Designing a minibinder against a TrkA family protein

The target is a TrkA family protein from Eubacteriales.

Target sequence: MKIGIAGGREEADYLIGLLMKDKHRLIVINDDRTYCEHLAAEYDKISVVYGNPGSEEVLSDAGIRGADVMIALSGKDADNLEICQMAKQMFSVRKTVCMVKNPGNVEIFKELGIDQVISPVHILAQYLTQSS

Starting binder: MILTRREAREEAERELAAAGITRYELVIWRFREDGRSRWGVVVFDADTGEVTRIYVFRAPERN

Co-folded model of the target and the binder:
């Protein structure tokens, strides 16, 4: 698959490591220059783009158009919404996945058309309430 | 009424000011629904990061 990974640090690092075990075309967009340099040094076979993943110009330059998945991992829910909506609406990305910090945003982000919305606290609560 | 992105932002900000809301962040994007271009404007509370309001306006068709 062609997969965009926008933002994050520890979350992105773990996910990239897992996805590199399969044949995917990874495009990593991050606004932390030092992290981008680390990724480029560690991985030969991923595309690393330094820039704001909420920027139309950055996403265009990254070659994200028509990607199968965009995964938004920044620490702000507003930024992740913007990334996912731009990816889907402007760049025809097929599936959007978003991590949210505020579990109160899970349902509205789904209603706004994000294909998968992930809140660690929300998921934990589901396990605790449904397992009893 | 068909609005530019700037006009959609201004209209949303006008509504928020009228409601006395001054601490927010806006996300605005273009989307298509029923064959028509629209602006979605989502208002986040600046302190909690929670979505509080959504406005939808008509947008010019993309060229």
């Amino acid at each position: 698959m062609k997969i965009g990974i926008a933002g994050g640090r520890e979350e992105a690092d773990y996910l990239i490591g897992l996805l590199m075990k399969d044949k995917h075309r990874l495009i990593v967009i991050n606004d932390d220059r030092t992290y981008c340099e680390h990724l480029a040094a560690e991985y030969d076979k991923i595309s690393v783009v330094y820039g704001n993943p909420g920027s139309e110009e950055v996403l265009s330059d990254a070659g994200i158009r028509g990607a199968d998945v965009m995964i938004a991992l920044s620490g702000k829910d507003a930024d992740n919404l913007e990334i996912c909506q731009m990816a889907k609406q402007m760049f025809s990305v097929r599936k959007t996945v978003c991590m949210v910090k505020n579990p109160g945003n899970v349902e509205i982000f789904k209603e706004l058309g994000i294909d998968q919305v992930i809140s660690p606290v929300h998921i934990l609560a589901q396990y605790l309430t449904q397992s009893s | 009424m068909i609005l530019t992105r700037r006009e959609a932002r201004e209209e949303a900000e006008r509504e928020l000011a009228a409601a006395g809301i001054t601490r927010y962040e806006l996300v605005i994007w273009r989307f298509r629904e029923d064959g028509r271009s629209r602006w979605g404007v989502v208002v986040f509370d600046a302190d909690t990061g929670e979505v509080t309001r959504i406005y939808v306006f008509r947008a010019p068709e993309r060229n």

Every structure and outcome here comes from computer prediction, and none has been measured in a lab.

Mutant 1. Problem: The binder's F44 rests against target D77, A78, L81 and F109, while its R30 grazes target Q89 and its E50 brushes target N102, G104 and N105. What do R30T, F44D and E50A do together? Solution: The mutant ranks far below the starting design, which remains the reference. No reliable bound arrangement emerges. F44D is the likeliest cause, since it puts a negative charge on a greasy patch beside target D77, but it is not tested alone.

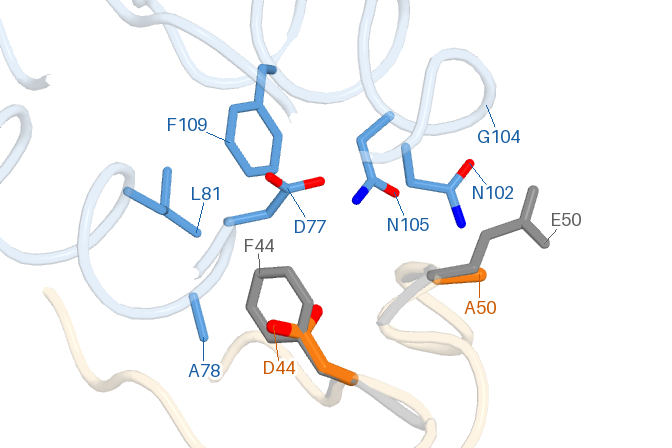
F44D and E50A overlaid on the earlier pose near target D77, L81, N102 and F109, with old side chains gray, new ones orange and target residues blue. These views use one predicted model apiece and draw its polar contacts as dashes; the discussion ignores those that don't recur across predictions.

Mutant 2. Problem: What happens when E50Q neutralizes the binder's loop glutamate, which skims target N102, G104 and N105? Solution: The ranking holds about level, and the reference stays. Glutamine makes the same glancing contacts, so the charge seems to matter little.

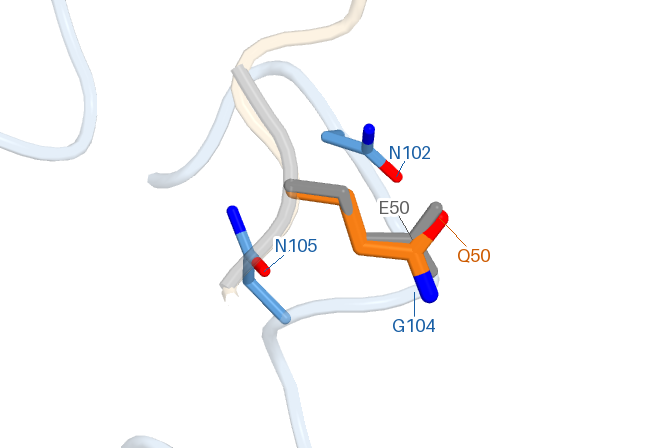
E50Q beside target N102, G104 and N105.

Mutant 3. Problem: In the same loop, the backbone of G49 hydrogen bonds to target N105. How does G49T fare? Solution: Predicted binding is essentially unchanged, and the change is not kept. Threonine makes the same bond, which needs only main-chain atoms.

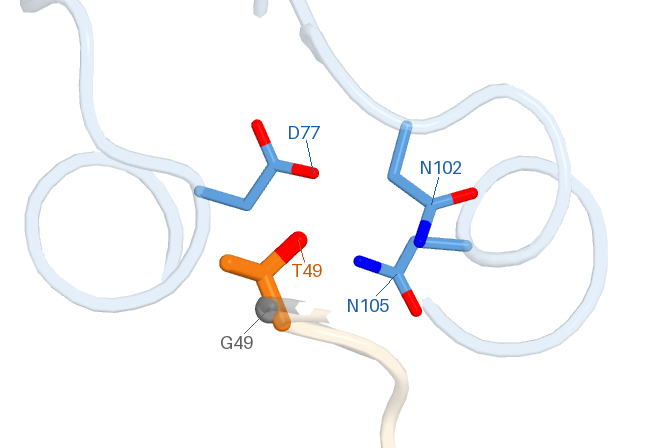
G49T with target D77, N102 and N105.

Mutant 4. Problem: F44L puts leucine on the patch formed by target D77, A78, L81 and F109, and E50K reverses the charge near target N102. How does the pair compare? Solution: It is predicted to bind more weakly and is dropped. L44 loses target L81, although K50 settles against target N102, R30 gains a backbone hydrogen bond to target Q89, and V51 reaches target F109. Leucine may cover the patch less fully than a flat ring.

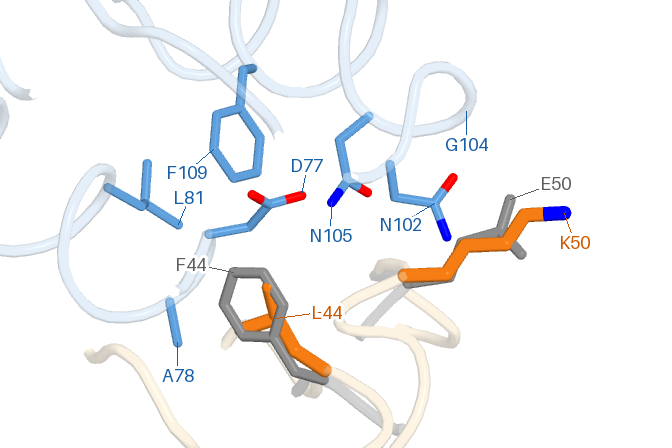
F44L and E50K among target D77, A78, L81, N102 and F109.

Mutant 5. Problem: The binder's W29 lies on target Q85 and L112, and V51 touches target I108 while its backbone bonds to target N105. What follows from W29L and V51Q? Solution: This mutant scores below the reference and is set aside. Both positions keep their partners, and only E25's contact with target A78 disappears, so the contacts explain little. A smaller side chain at 29 or a polar one at 51 may pack less well.

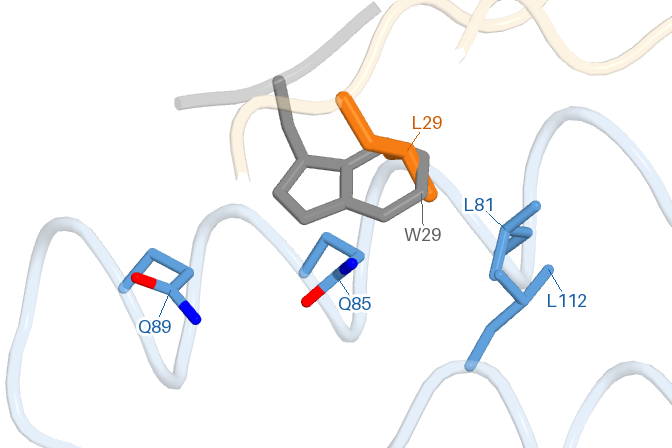
W29L near target L81, Q85, Q89 and L112.

Mutant 6. Problem: Neither G40 nor Y55, both in binder strands, touches the target consistently. What is the effect of G40A and Y55F? Solution: They are predicted to stabilize the complex, and the mutant becomes the reference. The new residues also lack steady target contacts, but W29 now reaches target L81. The benefit may be indirect: alanine restricts a strand more than glycine does, and phenylalanine is easier to bury than tyrosine. Their shares cannot be separated.

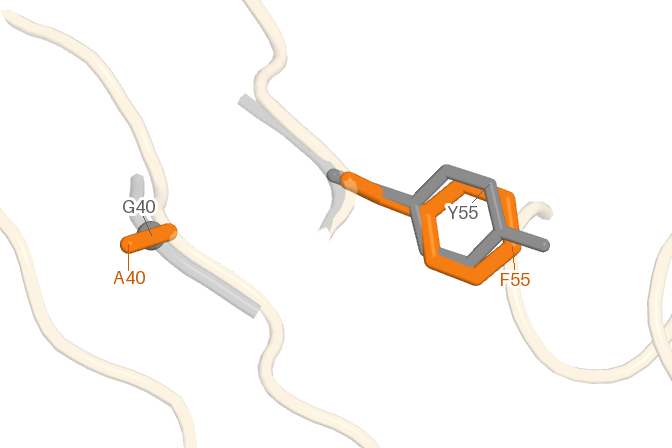
G40A and Y55F, with no target residue close enough to draw.

Mutant 7. Problem: W29 now touches target L81, Q85 and L112, F31 grazes target Q89, and F57 has no regular target partner. Where do W29L, F31Y and F57L leave the design? Solution: They put it far below the reference and are discarded. L29 loses target L81 and Y31 makes no steady contact, while E50 picks up target N102. Removing aromatic rings at 29 and 57 could disturb both the interface and the binder's own packing.

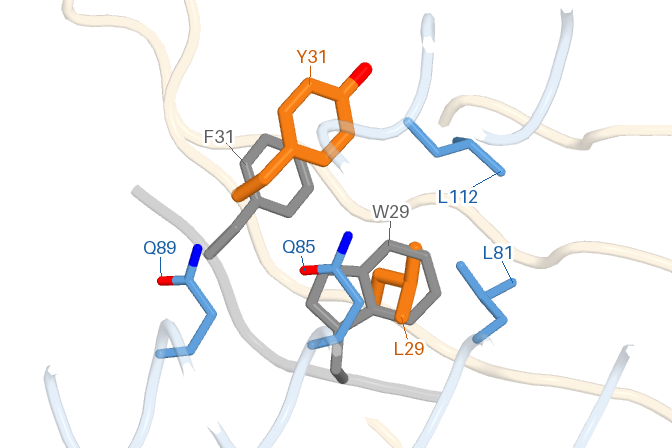
W29L and F31Y with target L81, Q85, Q89 and L112.

Mutant 8. Problem: F44Y adds a hydroxyl to the ring that sits on target D77, A78, L81 and F109. What does that one group do? Solution: The mutant ranks much lower, so phenylalanine stays. The prediction no longer settles on a trustworthy pose. The site probably lacks room for the hydroxyl, or buries it without a hydrogen bond partner.

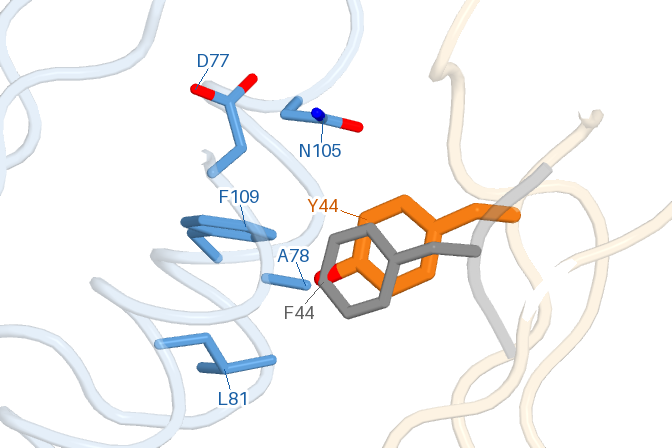
F44Y among target D77, A78, L81, N105 and F109.

Mutant 9. Problem: The binder's V27 nestles against target A78, L81 and E82. How does V27I, one carbon larger, compare? Solution: Weaker binding is predicted, and valine is retained. Isoleucine touches the same residues, so the contacts offer no explanation. Valine may already fill the available space.

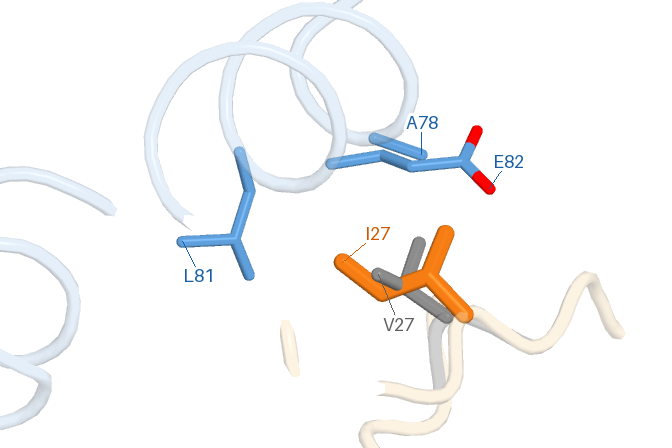
V27I against target A78, L81 and E82.

Mutant 10. Problem: W29Y swaps the aromatic group lying across target L81, Q85 and L112. What is the result? Solution: The mutant is predicted to bind more tightly and takes over as the reference. Y29 gives up both target leucines but still packs against target Q85 and now hydrogen bonds to it, while F31 moves onto target Q89. A ring with a polar tip seems well suited to this glutamine-lined stretch of helix.

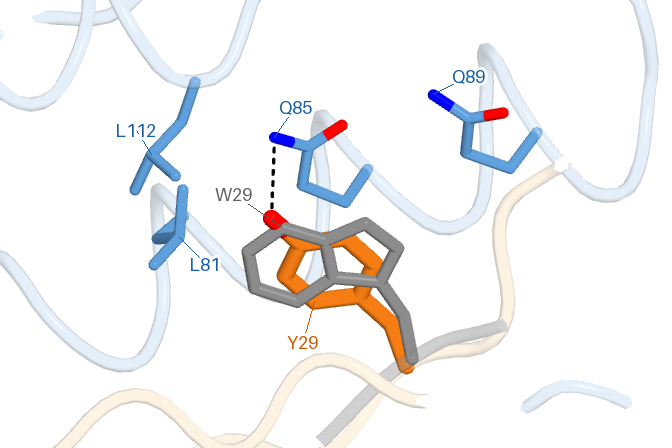
W29Y beside target L81, Q85, Q89 and L112.

Mutant 11. Problem: The binder's R6, in its helix, makes no steady target contact, R30 skims target Q89, and R62 skims target M90. What comes of R6Q, R30P and R62W? Solution: The trio scores above the reference and replaces it. P30 and W62 both pack against target M90, Q6 still has no target partner, and V42 lets go of target L112. Nonpolar rings plausibly suit methionine better than arginines do, though no single change can be credited.

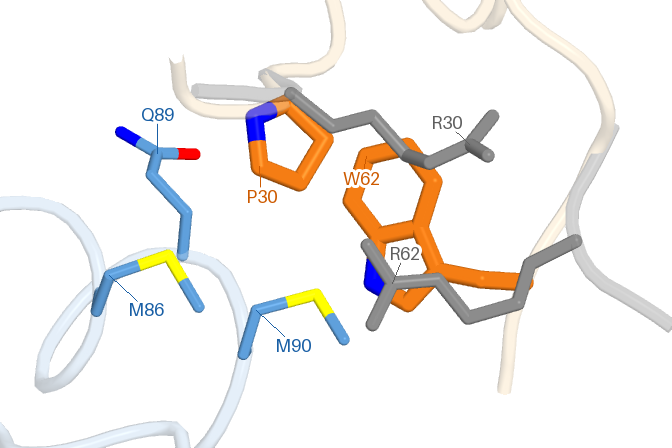
R30P and R62W near target M86, Q89 and M90.

Mutant 12. Problem: What does G49H do to the binder loop, where glycine's backbone bonds to target N105? Solution: It scores about even with the reference and is not carried forward. The bond survives, as it does with threonine, again pointing to the backbone as the working part. E25 also no longer sits close to the like-charged target D79, with no evident benefit.

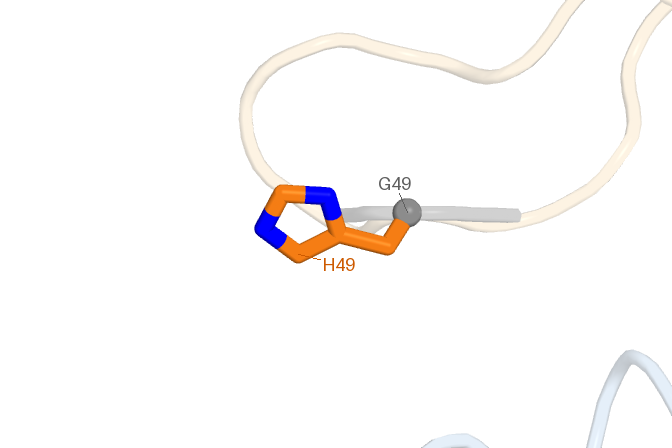
G49H, with no target residue near enough to be shown.

Mutant 13. Problem: The binder's E25 forms a salt bridge with target K76 near the acidic target D79, F44 covers its patch around target L81 and F109, and W62 lies on target M90. How do E25F, F44A and W62F fare? Solution: They rank far lower, and the reference stands. No dependable pose is found. Alanine would leave the patch largely bare and F25 cannot form a salt bridge, so there are several plausible causes.

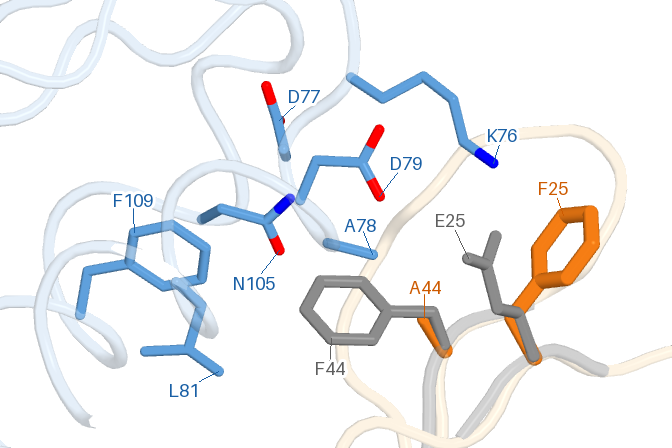
F44A and E25F overlaid on the earlier pose, with target K76, A78, D79, L81 and F109.

Mutant 14. Problem: Y29 hydrogen bonds to target Q85, P30 touches target M90, and F44 spans target D77, A78, L81 and F109. What happens with Y29L, P30V and F44V? Solution: The combination is predicted to destabilize the complex greatly and is rejected. V44 reaches only target A78, and L29 touches target L81 and Q85 without the hydrogen bond. V30 bonds to target Q85 through its backbone, but neither it nor W62 packs on target M90, and F31 leaves target Q89. Smaller side chains apparently loosen both ends of the interface.

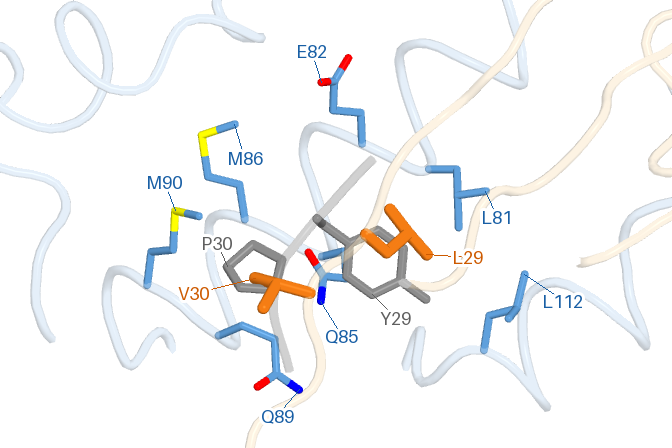
Y29L and P30V along target L81, Q85, Q89 and M90.

Mutant 15. Problem: F44I alters the ring on the target's L81 and F109 patch, G49S the residue bonded to target N105, and E50F a glutamate now resting on target G104. What is their joint effect? Solution: The mutant scores below the reference, which is kept. I44 holds only target A78, and I54 loses target I108. S49 keeps its backbone bond, F50 adds target N102, E25 gains target A78 and V51 gains target F109. These additions seem unable to make up for the missing ring at 44.

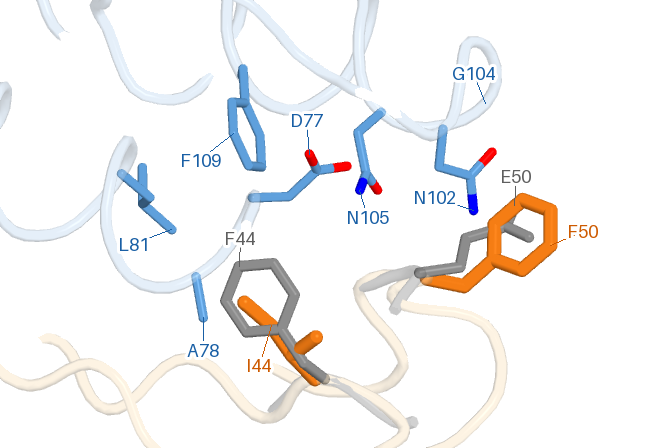
F44I and E50F with target A78, L81, N102, G104 and F109.

Mutant 16. Problem: With F44 on its usual patch and E50 against target G104, how does the current reference respond to F44Y plus E50T? Solution: Predicted binding is much weaker, and neither change is adopted. Y44 touches target A78 and F109 but not D77 or L81, V27 also loses target L81, and T50 shifts to target N102. Given mutant 8, the hydroxyl is the probable cause.

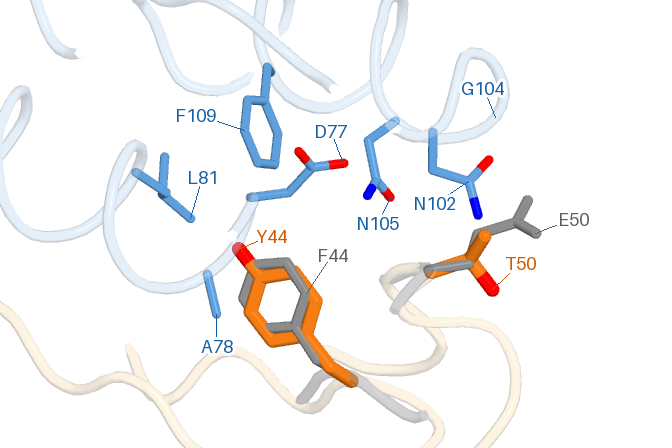
F44Y and E50T near target D77, A78, L81, N102 and F109.

Mutant 17. Problem: E50R reverses the charge of the binder residue on target G104. Which way does the ranking go? Solution: It barely moves, so the reference is unchanged. Arginine only brushes target N102, G104 and N105. Negative, neutral and positive side chains all seem acceptable at this edge.

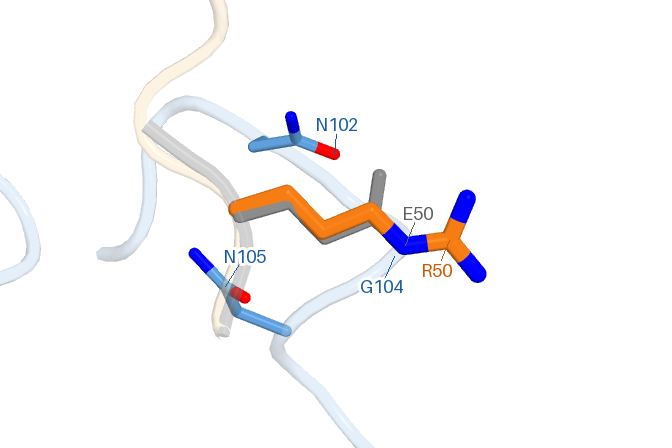
E50R beside target N102, G104 and N105.

Mutant 18. Problem: E25 pairs with target K76 while sitting near target D79, and G49's backbone bonds to target N105. What do E25R and G49P bring? Solution: The mutant falls far below the reference and is dropped. R25 trades the K76 salt bridge for one with target D79 and touches target A78. P49 packs against target D77 and N102 and makes backbone bonds to target N102 and N105, but T48 and V51 lose theirs. Proline may distort the loop, and arginine may be repelled by target K76.

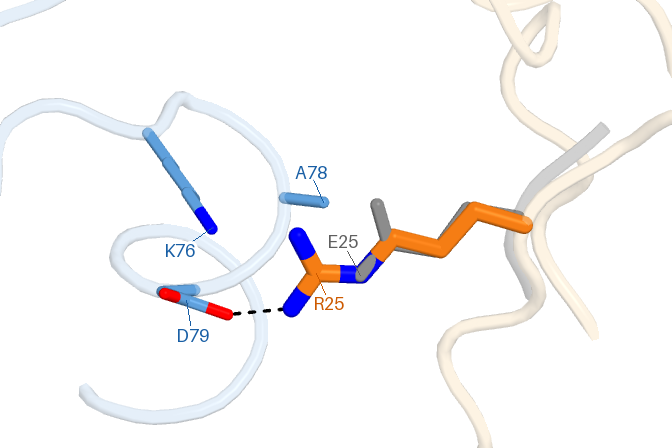
E25R with target K76, A78 and D79.

Mutant 19. Problem: E25P replaces the binder's partner for target K76, and Y29L its partner for target Q85. How does this pair rank? Solution: It ranks much lower, leaving the reference in place. P25 has no steady target contact, and L29 touches target L81 and Q85 without hydrogen bonding. V27 loses target L81, and P30 takes F31's place on target Q89. Losing both polar links probably hurts, and proline may also disrupt the strand.

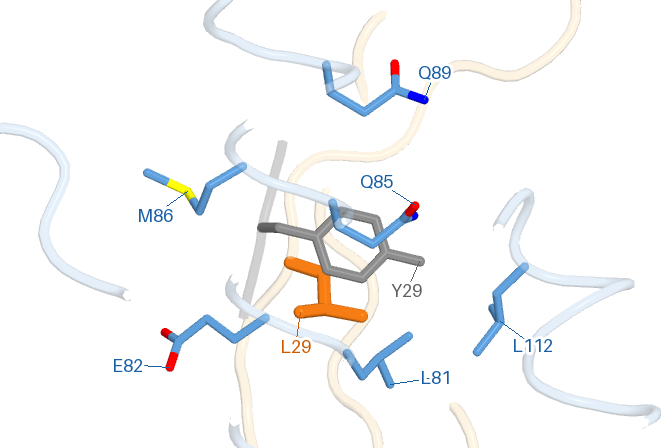
Y29L near target L81, E82, Q85 and L112.

The best design is mutant 11, carrying R6Q, W29Y, R30P, G40A, Y55F and R62W. It ranks far above the start, and its interface is predicted with confidence.

Final binder: MILTRQEAREEAERELAAAGITRYELVIYPFREDGRSRWAVVVFDADTGEVTRIFVFRAPEWN

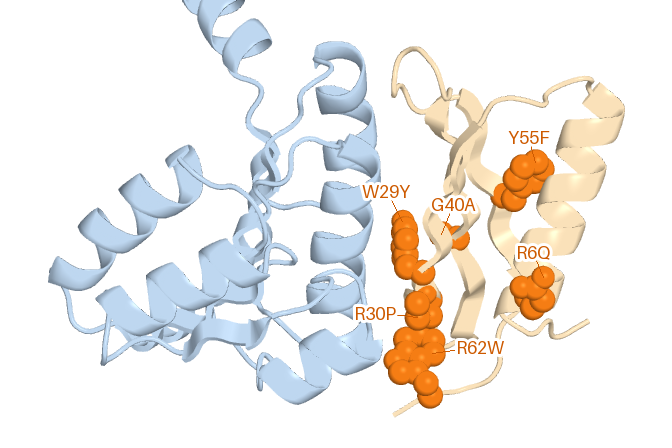
The whole final complex, with the target pale blue, the binder pale orange and the side chains that differ from the start as orange spheres.

So what does this target want? Above all, the predictions favor phenylalanine at binder position 44, against target D77, A78, L81 and F109. Every mutant that replaces it ranks lower, although only tyrosine is tested alone. Nearby, they prefer valine to isoleucine at 27, while nonpolar V42, V51 and I54 cover target L81, I108 and L112.

Along the target helix bearing Q85, the predictions favor tyrosine at 29 for its hydrogen bond, with F31 on target Q89 and nonpolar P30 and W62 on target M90. The last two arrive together with R6Q, so their individual worth is unknown. Away from the contacts, the pair A40 and F55 is also favored.

The binder's loop holds target N102 and N105 through the backbones of T48, G49 and V51. It tolerates threonine or histidine at 49 and glutamine or arginine at 50, with no predicted gain. Glutamate at 25 supplies a salt bridge to target K76 and looks worth keeping. Replacements at 25, leucine at 29 and proline at 49 appear only in lower-ranking combinations, so the predictions argue for avoiding them, though less firmly than for avoiding tyrosine at 44.